Side-chain changes in a minibinder against a bacterial TIGR00299 family protein

The starting design was a 68-residue minibinder that lay with its third strand paired to a strand of its target, a bacterial TIGR00299 family protein. All structures and shifts in binding described here were computed, not measured.

Target sequence: MGKETVTILETSLDDLNPLFFENLFARLFQAGALDVTLTPLLMKKQRPGYKLTVLAKKEKTNNLIRTIFAETTTFGIRIREEKRIVLERRIRKIKTRYGEIRCKVGYYQEEVMSISPEYEDCKNTAAKLKIPLKVIYEEVKVIGAGKL

Starting binder: SSEAEARRRAIRRARRIADEAARNVGIDPDLLILSSVRENPDEYIIDFVYYTPAGHPIKIQVFIPKEH

Backbone model:
């Protein structure tokens, strides 16, 4: 059950007021976005521009189209469907040198294929120990490479 | 190897671009985490992730052309 169909919504943004991005991101996730990506674009007038890419389940597409038009100045959205394979995911507590960190562990046919730490646990641990967040991410990657 | 050096240079360039993009959209660049480095024959594809206060992932994706 690792296959699913997703919808990708893309548009270019070249004059959105920077103060509106926080609201835009919040509204996209409220409307059902699974994923939001910004890709910086080279603009001829040296004004920054972005390609906005939103990943969604099919049933959320109309809500997201409405949101993008309402919250941006774009006049057009490109839409495509893609199939993807996703790992079965489970949350596991992993012992690290910095304490226990909850991690998303991805399985394919019962084999561990990936590990990704939960952001909140990493953030809290980094703050408590006063170490950079990336140090904790690197520690989890090392443990994941040794499997578990 | 010269391939490993090229990859590291691409990551450094992508970080500079991502940091500027983050500042332009109100994201603290210190909160961007390198999450993925991929490539195709023509370019490196480098993703950085920022998590909003609500925990939602925002990616900044940078394409770096390969040299020669």
């Amino acid at each position: 059950m690792g296959k699913e169909t997703v919808t990708i919504l893309e548009t270019s943004l070249d004059d959105l007021n920077p103060l509106f991005f926080e609201n835009l991101f919040a509204r996209l996730f409220q409307a059902g976005a699974l994923d939001v990506t910004l890709t910086p674009l080279l603009m001829k007038k040296q004004r920054p521009g972005y390609k906005l890419t939103v990943l969604a389940k099919k049933e959320k597409t109309n809500n997201l189209i409405r949101t993008i038009f309402a919250e941006t100045t774009t006049f057009g959205i490109r839409i495509r469907e893609e199939k993807r394979i996703v790992l079965e995911r489970r949350i596991r507590k992993i012992k690290t040198r910095y304490g226990e960190i909850r991690c998303k562990v991805g399985y394919y046919q019962e084999e561990v294929m990936s590990i990704s730490p939960e952001y909140e646990d990493c953030k809290n641990t980094a703050a408590k120990l006063k170490i950079p967040l990336k140090v904790i991410y690197e520690e989890v990657k090392v443990i994941g490479a040794g499997k578990l | 190897s010269s391939e490993a050096e090229a990859r590291r240079r691409a990551i450094r360039r992508a970080r500079r671009i991502a940091d500027e993009a983050a500042r332009n959209v109100g994201i603290d660049p210190d909160l961007l985490i390198l999450s993925s480095v991929r490539e195709n024959p023509d370019e490196y594809i480098i993703d950085f992730v920022y998590y909003t206060p609500a925990g939602h992932p925002i990616k900044i994706q940078v394409f770096i052309p390969k040299e020669h």

Binder Lys59 and Gln61 made the pairing through backbone hydrogen bonds to the target strand running from Val36 to Leu38. Nearby, binder Ile58 rested on target Phe25 and Phe29, while Val25, in the binder's first helix, met target Phe21, Leu38 and Tyr50. At a second patch, binder Ile33 touched target Leu133 and Tyr137, and binder Tyr51 touched target Tyr119. Each variant was made from the parent sequence, meaning the best design up to that point.

1. Ile58Trp replaced the third-strand isoleucine that rested on target Phe25 and Phe29. Following this change, the target was predicted to be bound less well than by the parent sequence, which was kept. No reliable arrangement of the complex emerged, but the broad indole ring may have fitted poorly where a compact, branched side chain had sat.

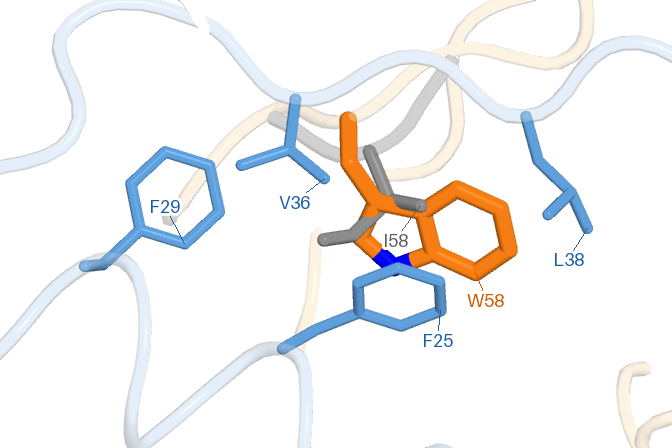
Ile58Trp is shown with the old side chain in gray, the new one in orange, and target Phe25, Phe29, Val36 and Leu38 in blue. These views use one predicted model apiece and draw its polar contacts as dashes; the text follows the consensus of the predictions, so the two can differ.

2. Asn24Trp and His56Trp replaced a helix residue hydrogen-bonded to target Tyr50 and a third-strand residue lying against target Phe29. The pair amounted to a large loss for predicted binding and was dropped. The binder could not be placed with confidence. Added bulk or the missing hydrogen bond might have been responsible, but the two changes could not be judged separately.

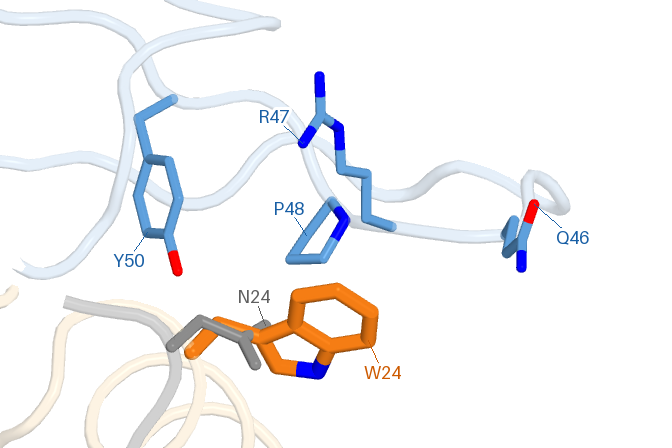
Asn24Trp is shown with target Gln46, Arg47, Pro48 and Tyr50.

3. Gln61Leu altered a third-strand residue that touched target Thr37 and paired with the backbone of Leu38. The sequence containing it bound about as tightly as the parent in the model and was not adopted. The Thr37 contact disappeared while the backbone bond survived, suggesting that the main chain mattered most here.

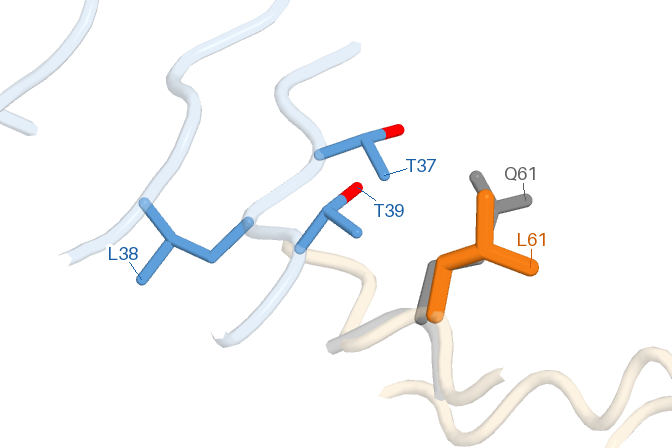
Gln61Leu is shown beside target Thr37, Leu38 and Thr39.

4. Ile58His put an imidazole in place of the isoleucine against target Phe25 and Phe29. Predicted affinity went sharply down, and isoleucine stayed. The binding geometry was uncertain, but a flat, polar ring was probably a poor substitute for an aliphatic group on this nonpolar surface.

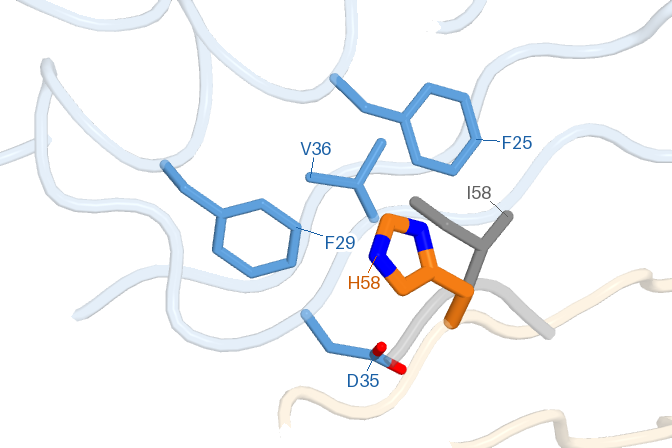
Ile58His is shown with target Phe25, Phe29, Asp35 and Val36.

5. Tyr51Ile and His56Glu replaced the second-strand ring touching target Tyr119 and the third-strand ring touching target Phe29. For this variant, computed binding deteriorated greatly, so the parent was retained. No dependable complex was obtained. Losing either ring contact, or bringing a charge up to Phe29, could have contributed.

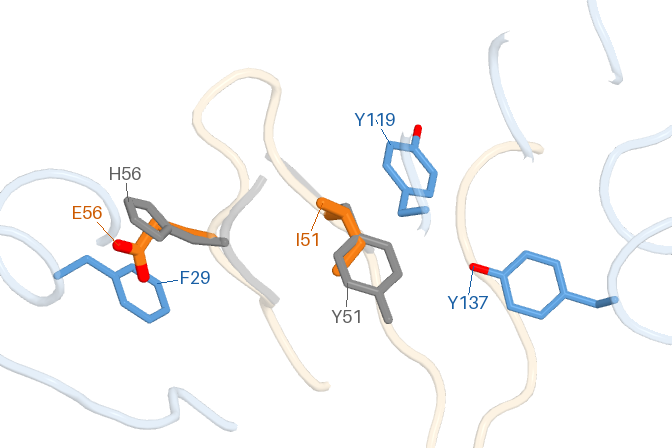
Tyr51Ile and His56Glu are overlaid on the parent's pose, with target Phe29, Tyr119 and Tyr137.

6. Ile27Phe changed a loop residue that grazed target Phe25, and Ile58Pro changed the strand residue seated on Phe25 and Phe29. Set against the parent sequence, the variant was a far weaker predicted binder and was discarded. Its placement was unresolved. Proline lacks a backbone amide hydrogen and often distorts strands, making it a plausible cause, although the loop change could not be excluded.

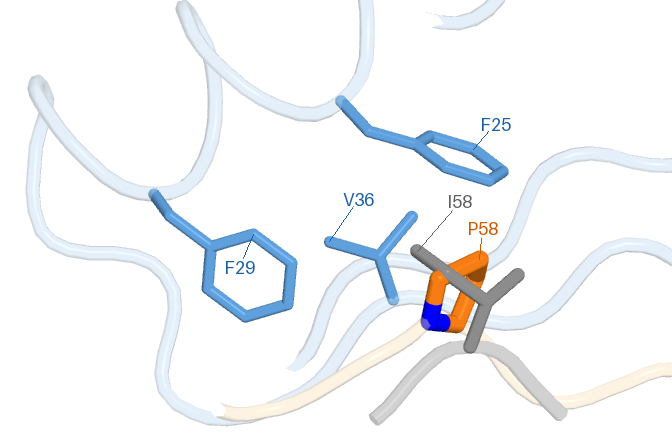
Ile58Pro is shown with target Phe25, Phe29 and Val36.

7. Val25Gln replaced the helix valine nestled among target Phe21, Leu38 and Tyr50. After this change, the target was expected to be bound much less well, and valine was kept. The model offered no trustworthy docking. A longer side chain ending in an amide would probably have struggled to find hydrogen-bond partners in this largely hydrophobic site.

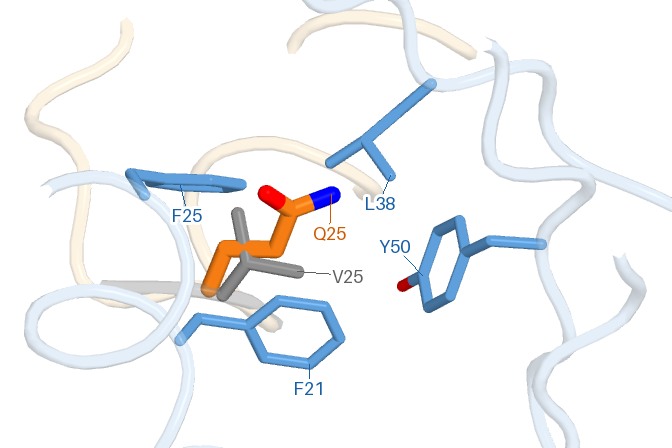
Val25Gln is overlaid on the parent's pose, with target Phe21, Phe25, Leu38 and Tyr50.

8. Tyr51His and Pro57Leu altered strand residues that contacted target Tyr119 and Phe29, respectively. Together they made little difference to predicted binding and were not carried forward. His51 still lay against Tyr119, whereas Leu57 only brushed target Phe29, Asp35 and Val36. The smaller ring apparently preserved enough of the original contact.

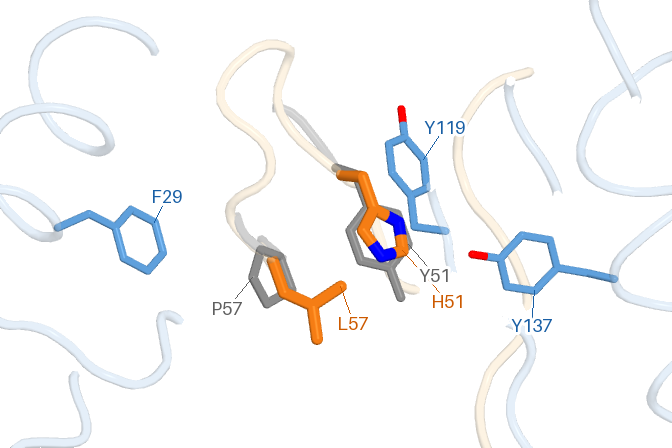
Tyr51His and Pro57Leu are shown with target Phe29, Tyr119 and Tyr137.

9. Ile17Leu, Pro57Lys and Lys59Glu came together. Helix residue Ile17 had touched target Pro40, Pro57 had touched Phe29, and Lys59 had lain on Thr37 within the strand pairing. The resulting sequence was predicted to bind more loosely and was set aside. Leu17 met target Leu42, Lys57 formed a salt bridge with target Asp35, and Glu59 kept the pairing while hydrogen-bonding to Thr37. These favorable-looking contacts did not explain the decline.

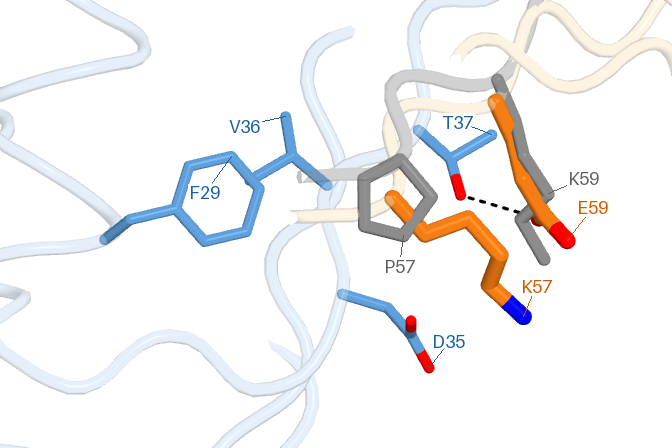
Lys59Glu and Pro57Lys are shown with target Phe29, Asp35, Val36 and Thr37.

10. Tyr51Glu removed the ring against target Tyr119, and Lys59Arg replaced the strand-pairing lysine over target Thr37. Computed affinity stayed roughly flat, and the parent stood. Glu51 formed a salt bridge with target Lys104, and Arg59 formed one with target Asp35 while retaining its backbone bonds. The charge pairs may have offset the lost aromatic packing.

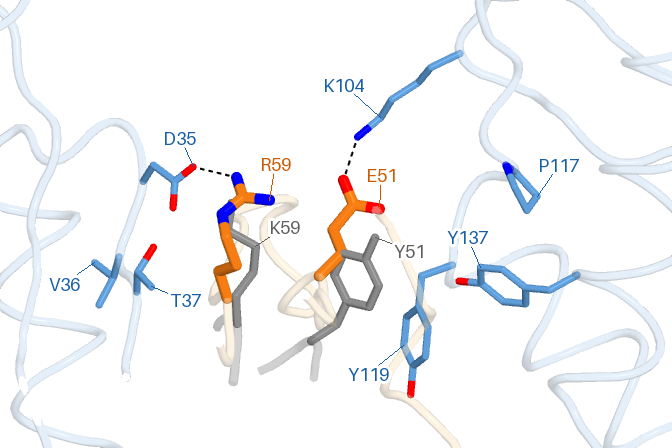
Lys59Arg and Tyr51Glu are shown with target residues including Asp35, Thr37, Lys104 and Tyr119.

11. Ile58Tyr introduced a phenol at the strand position facing target Phe25 and Phe29. Modelled binding deteriorated severely for this variant, which was rejected. No convincing bound position was found. Since tryptophan, histidine and tyrosine had all fared worse, the site seemed to prefer isoleucine's aliphatic shape to a ring, despite being aromatic itself.

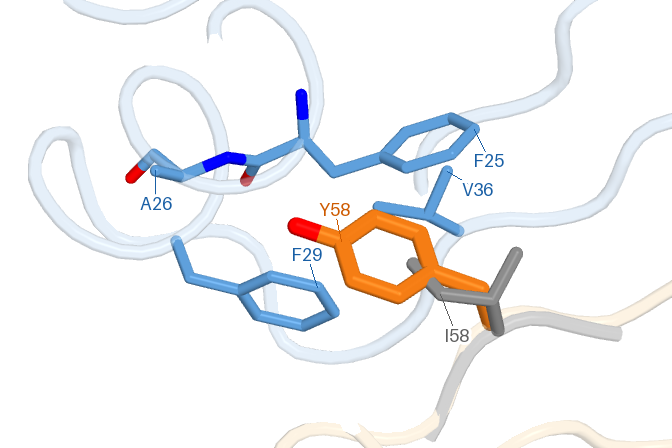
Ile58Tyr is overlaid on the parent's pose, with target Phe25, Ala26, Phe29 and Val36.

12. Ala21Val enlarged a first-helix residue that scarcely reached target Pro40 and Tyr50. Compared with the parent sequence, this variant was a stronger predicted binder, and it became the new parent. Val21 packed against both residues, its extra methyl groups probably filling a gap. Elsewhere, binder Pro57 gained contact with target Asp35 and a backbone hydrogen bond to Val36, while binder Ile17 and Ile60 lost their contacts with Pro40.

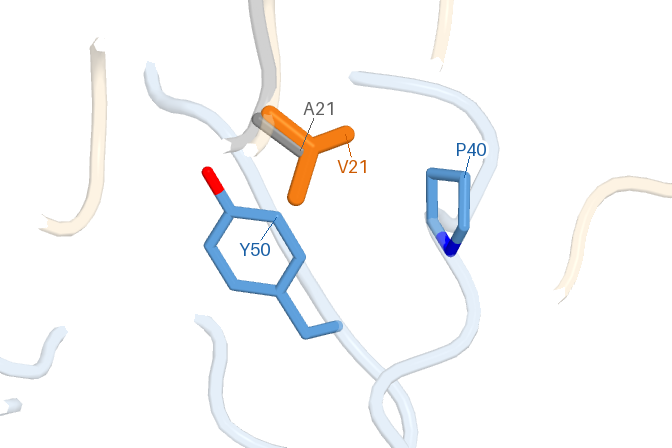
Ala21Val is shown beside target Pro40 and Tyr50.

13. Asn24Trp, this time alone, replaced the helix asparagine hydrogen-bonded to target Tyr50. Following the change, the target was predicted to be bound far less well, so asparagine remained. The complex could not be modelled reliably, though crowding by the indole was a reasonable inference. This change might therefore have sufficed for the loss in variant 2, leaving the effect of His56Trp unknown.

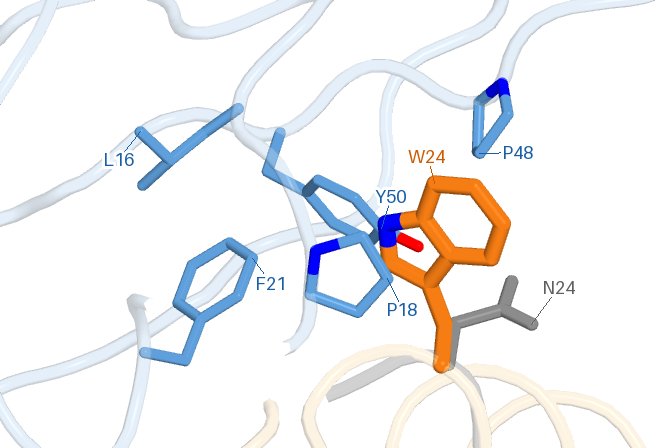
Asn24Trp is shown with target Leu16, Pro18, Phe21, Pro48 and Tyr50.

14. Ile33Leu reshaped a first-strand residue that, in the current parent, rested on target Tyr137. The change was a gain for predicted binding and was carried forward. Leu33 reached target Leu133 and Lys134 as well as Tyr137, so moving the branch point outward probably improved the fit without adding volume. Binder Leu34 gained packing on target Glu138, and binder Arg15 formed a salt bridge with that glutamate while approaching the like-charged Lys134. Binder Tyr51 lost its packing against target Tyr119 and Tyr137.

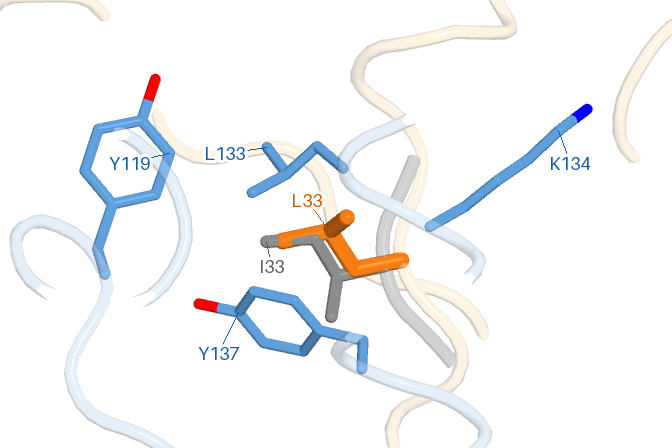
Ile33Leu is shown with the earlier binder overlaid on the variant's pose, beside target Tyr119, Leu133, Lys134 and Tyr137.

15. Lys59His and Phe63His both altered the third strand. Lys59 had joined the pairing, touched target Thr37 and by now formed a salt bridge with Asp35, while Phe63 had rested on target Thr39. The sequence containing both histidines bound more tightly in the model and became the parent. His59 kept the backbone bonds and lay against Asp35 and Thr37, whereas His63 only skimmed Thr39. Binder Arg15 and Leu34 lost their contacts with target Glu138, and Arg15 was no longer close to Lys134. The contacts gave no clear explanation, and neither change could be credited alone.

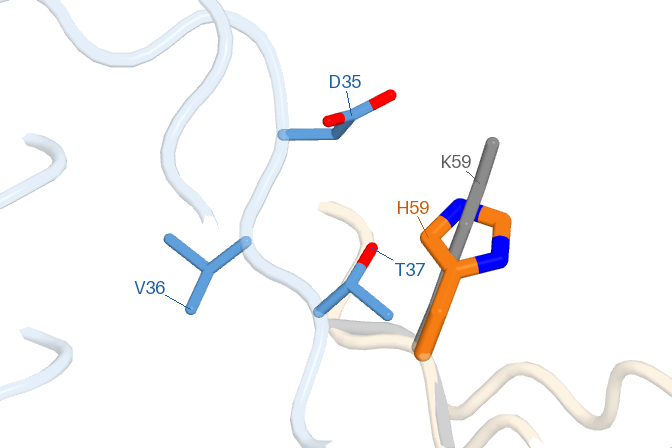
Lys59His is shown with target Asp35, Val36 and Thr37.

16. Asp30Pro changed a loop residue that had no persistent contact with the target. Predicted affinity fell steeply, and aspartate was retained. Pro30 made no lasting contact either, so direct interactions did not account for the result. Its restricted backbone may have disturbed the loop leading into the strand that carried Leu33.

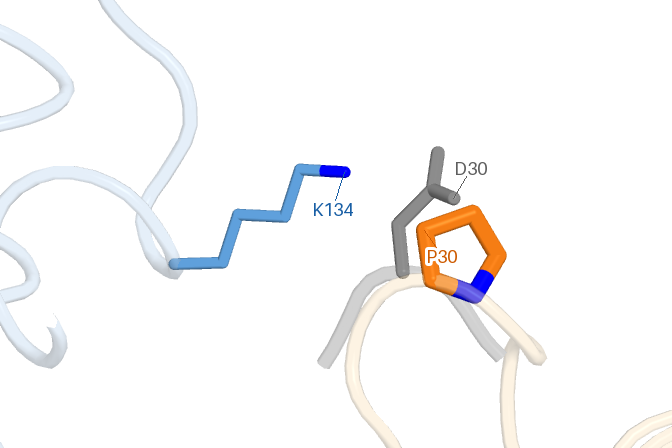
Asp30Pro is shown with target Lys134.

17. Ile27Val shortened the loop residue that lightly touched target Phe25. For this variant, binding was expected to persist essentially unchanged, and the parent was kept. Val27 had no steady contact with the target, suggesting that the original glancing touch had contributed little.

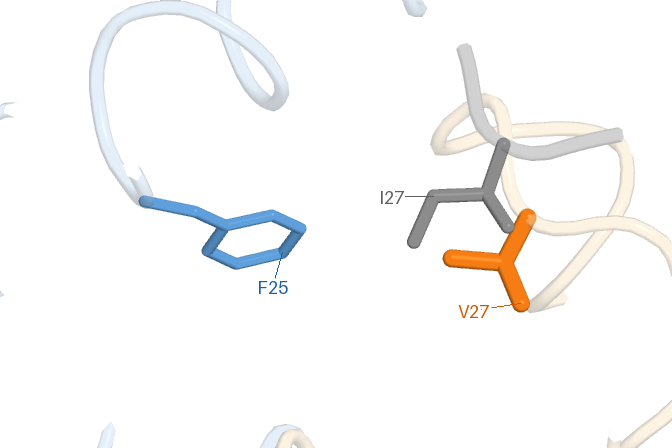
Ile27Val is shown with target Phe25.

18. Ser35Asp, Tyr51Phe and Gln61Leu altered the first, second and third strands, respectively. Ser35 had made a backbone hydrogen bond with target Lys141, Tyr51 had only grazed target Tyr119, and Gln61 had paired with target Leu38. Set against the parent sequence, the variant was a stronger predicted binder and was adopted. Binder Asp35 kept the backbone bond, adding a salt bridge to Lys141 and a hydrogen bond to target Tyr137. Phe51 packed against Tyr119 and Tyr137, and Leu61 preserved the pairing. Binder Leu33 also reached Tyr119, and Arg15 regained its salt bridge to target Glu138, again near Lys134. Because Gln61Leu alone had been neutral in an earlier parent, the other two changes were the likelier contributors, although neither was isolated.

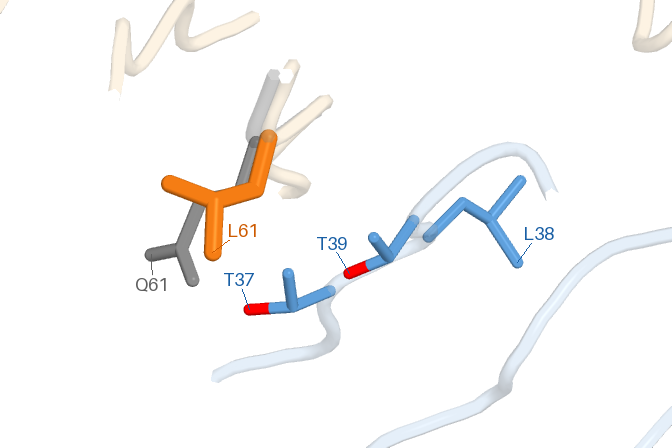
Gln61Leu is shown with target Thr37, Leu38 and Thr39.

Variant 18 was the best design overall, with a confidently modelled interface and far better predicted binding than the starting design. It carried Ala21Val, Ile33Leu, Ser35Asp, Tyr51Phe, Lys59His, Gln61Leu and Phe63His.

Final binder: SSEAEARRRAIRRARRIADEVARNVGIDPDLLLLDSVRENPDEYIIDFVYFTPAGHPIHILVHIPKEH

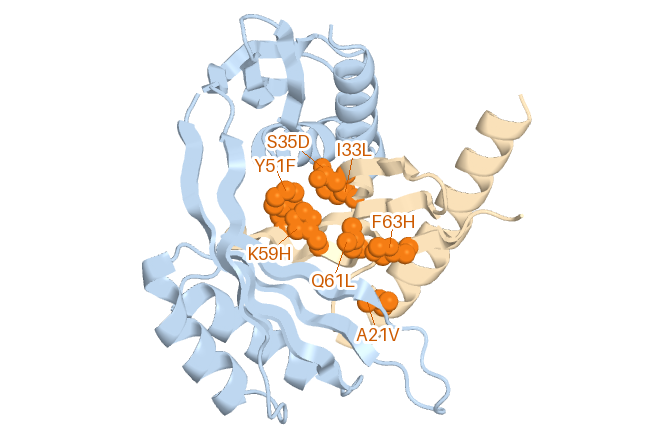
The whole final complex is shown with the target in pale blue, the binder in pale orange, and side chains that differ from the start as orange spheres.

The predictions favored a binder whose positions 57, 59 and 61 paired through the backbone with target Val36 and Leu38, with some freedom in their side chains. Around that pairing they favored compact aliphatic residues: isoleucine at 58 against target Phe25 and Phe29, valine at 25 among target Phe21, Phe25, Leu38 and Tyr50, and valine at 21 against target Pro40 and Tyr50. At the second patch they favored leucine at 33. Other preferences were supported only in combination: histidines at 59 and 63, phenylalanine at 51 against target Tyr119 and Tyr137, and aspartate at 35 beside target Lys141.

The predictions disfavored aromatic rings at binder position 58, polar glutamine at 25, bulky tryptophan at 24 and proline at 30. Proline at 58 and replacements of His56 also warranted caution, although they were tried only alongside other changes. New salt bridges did not reliably improve predicted binding, and the gains traceable to a single change came from small adjustments to hydrophobic side chains.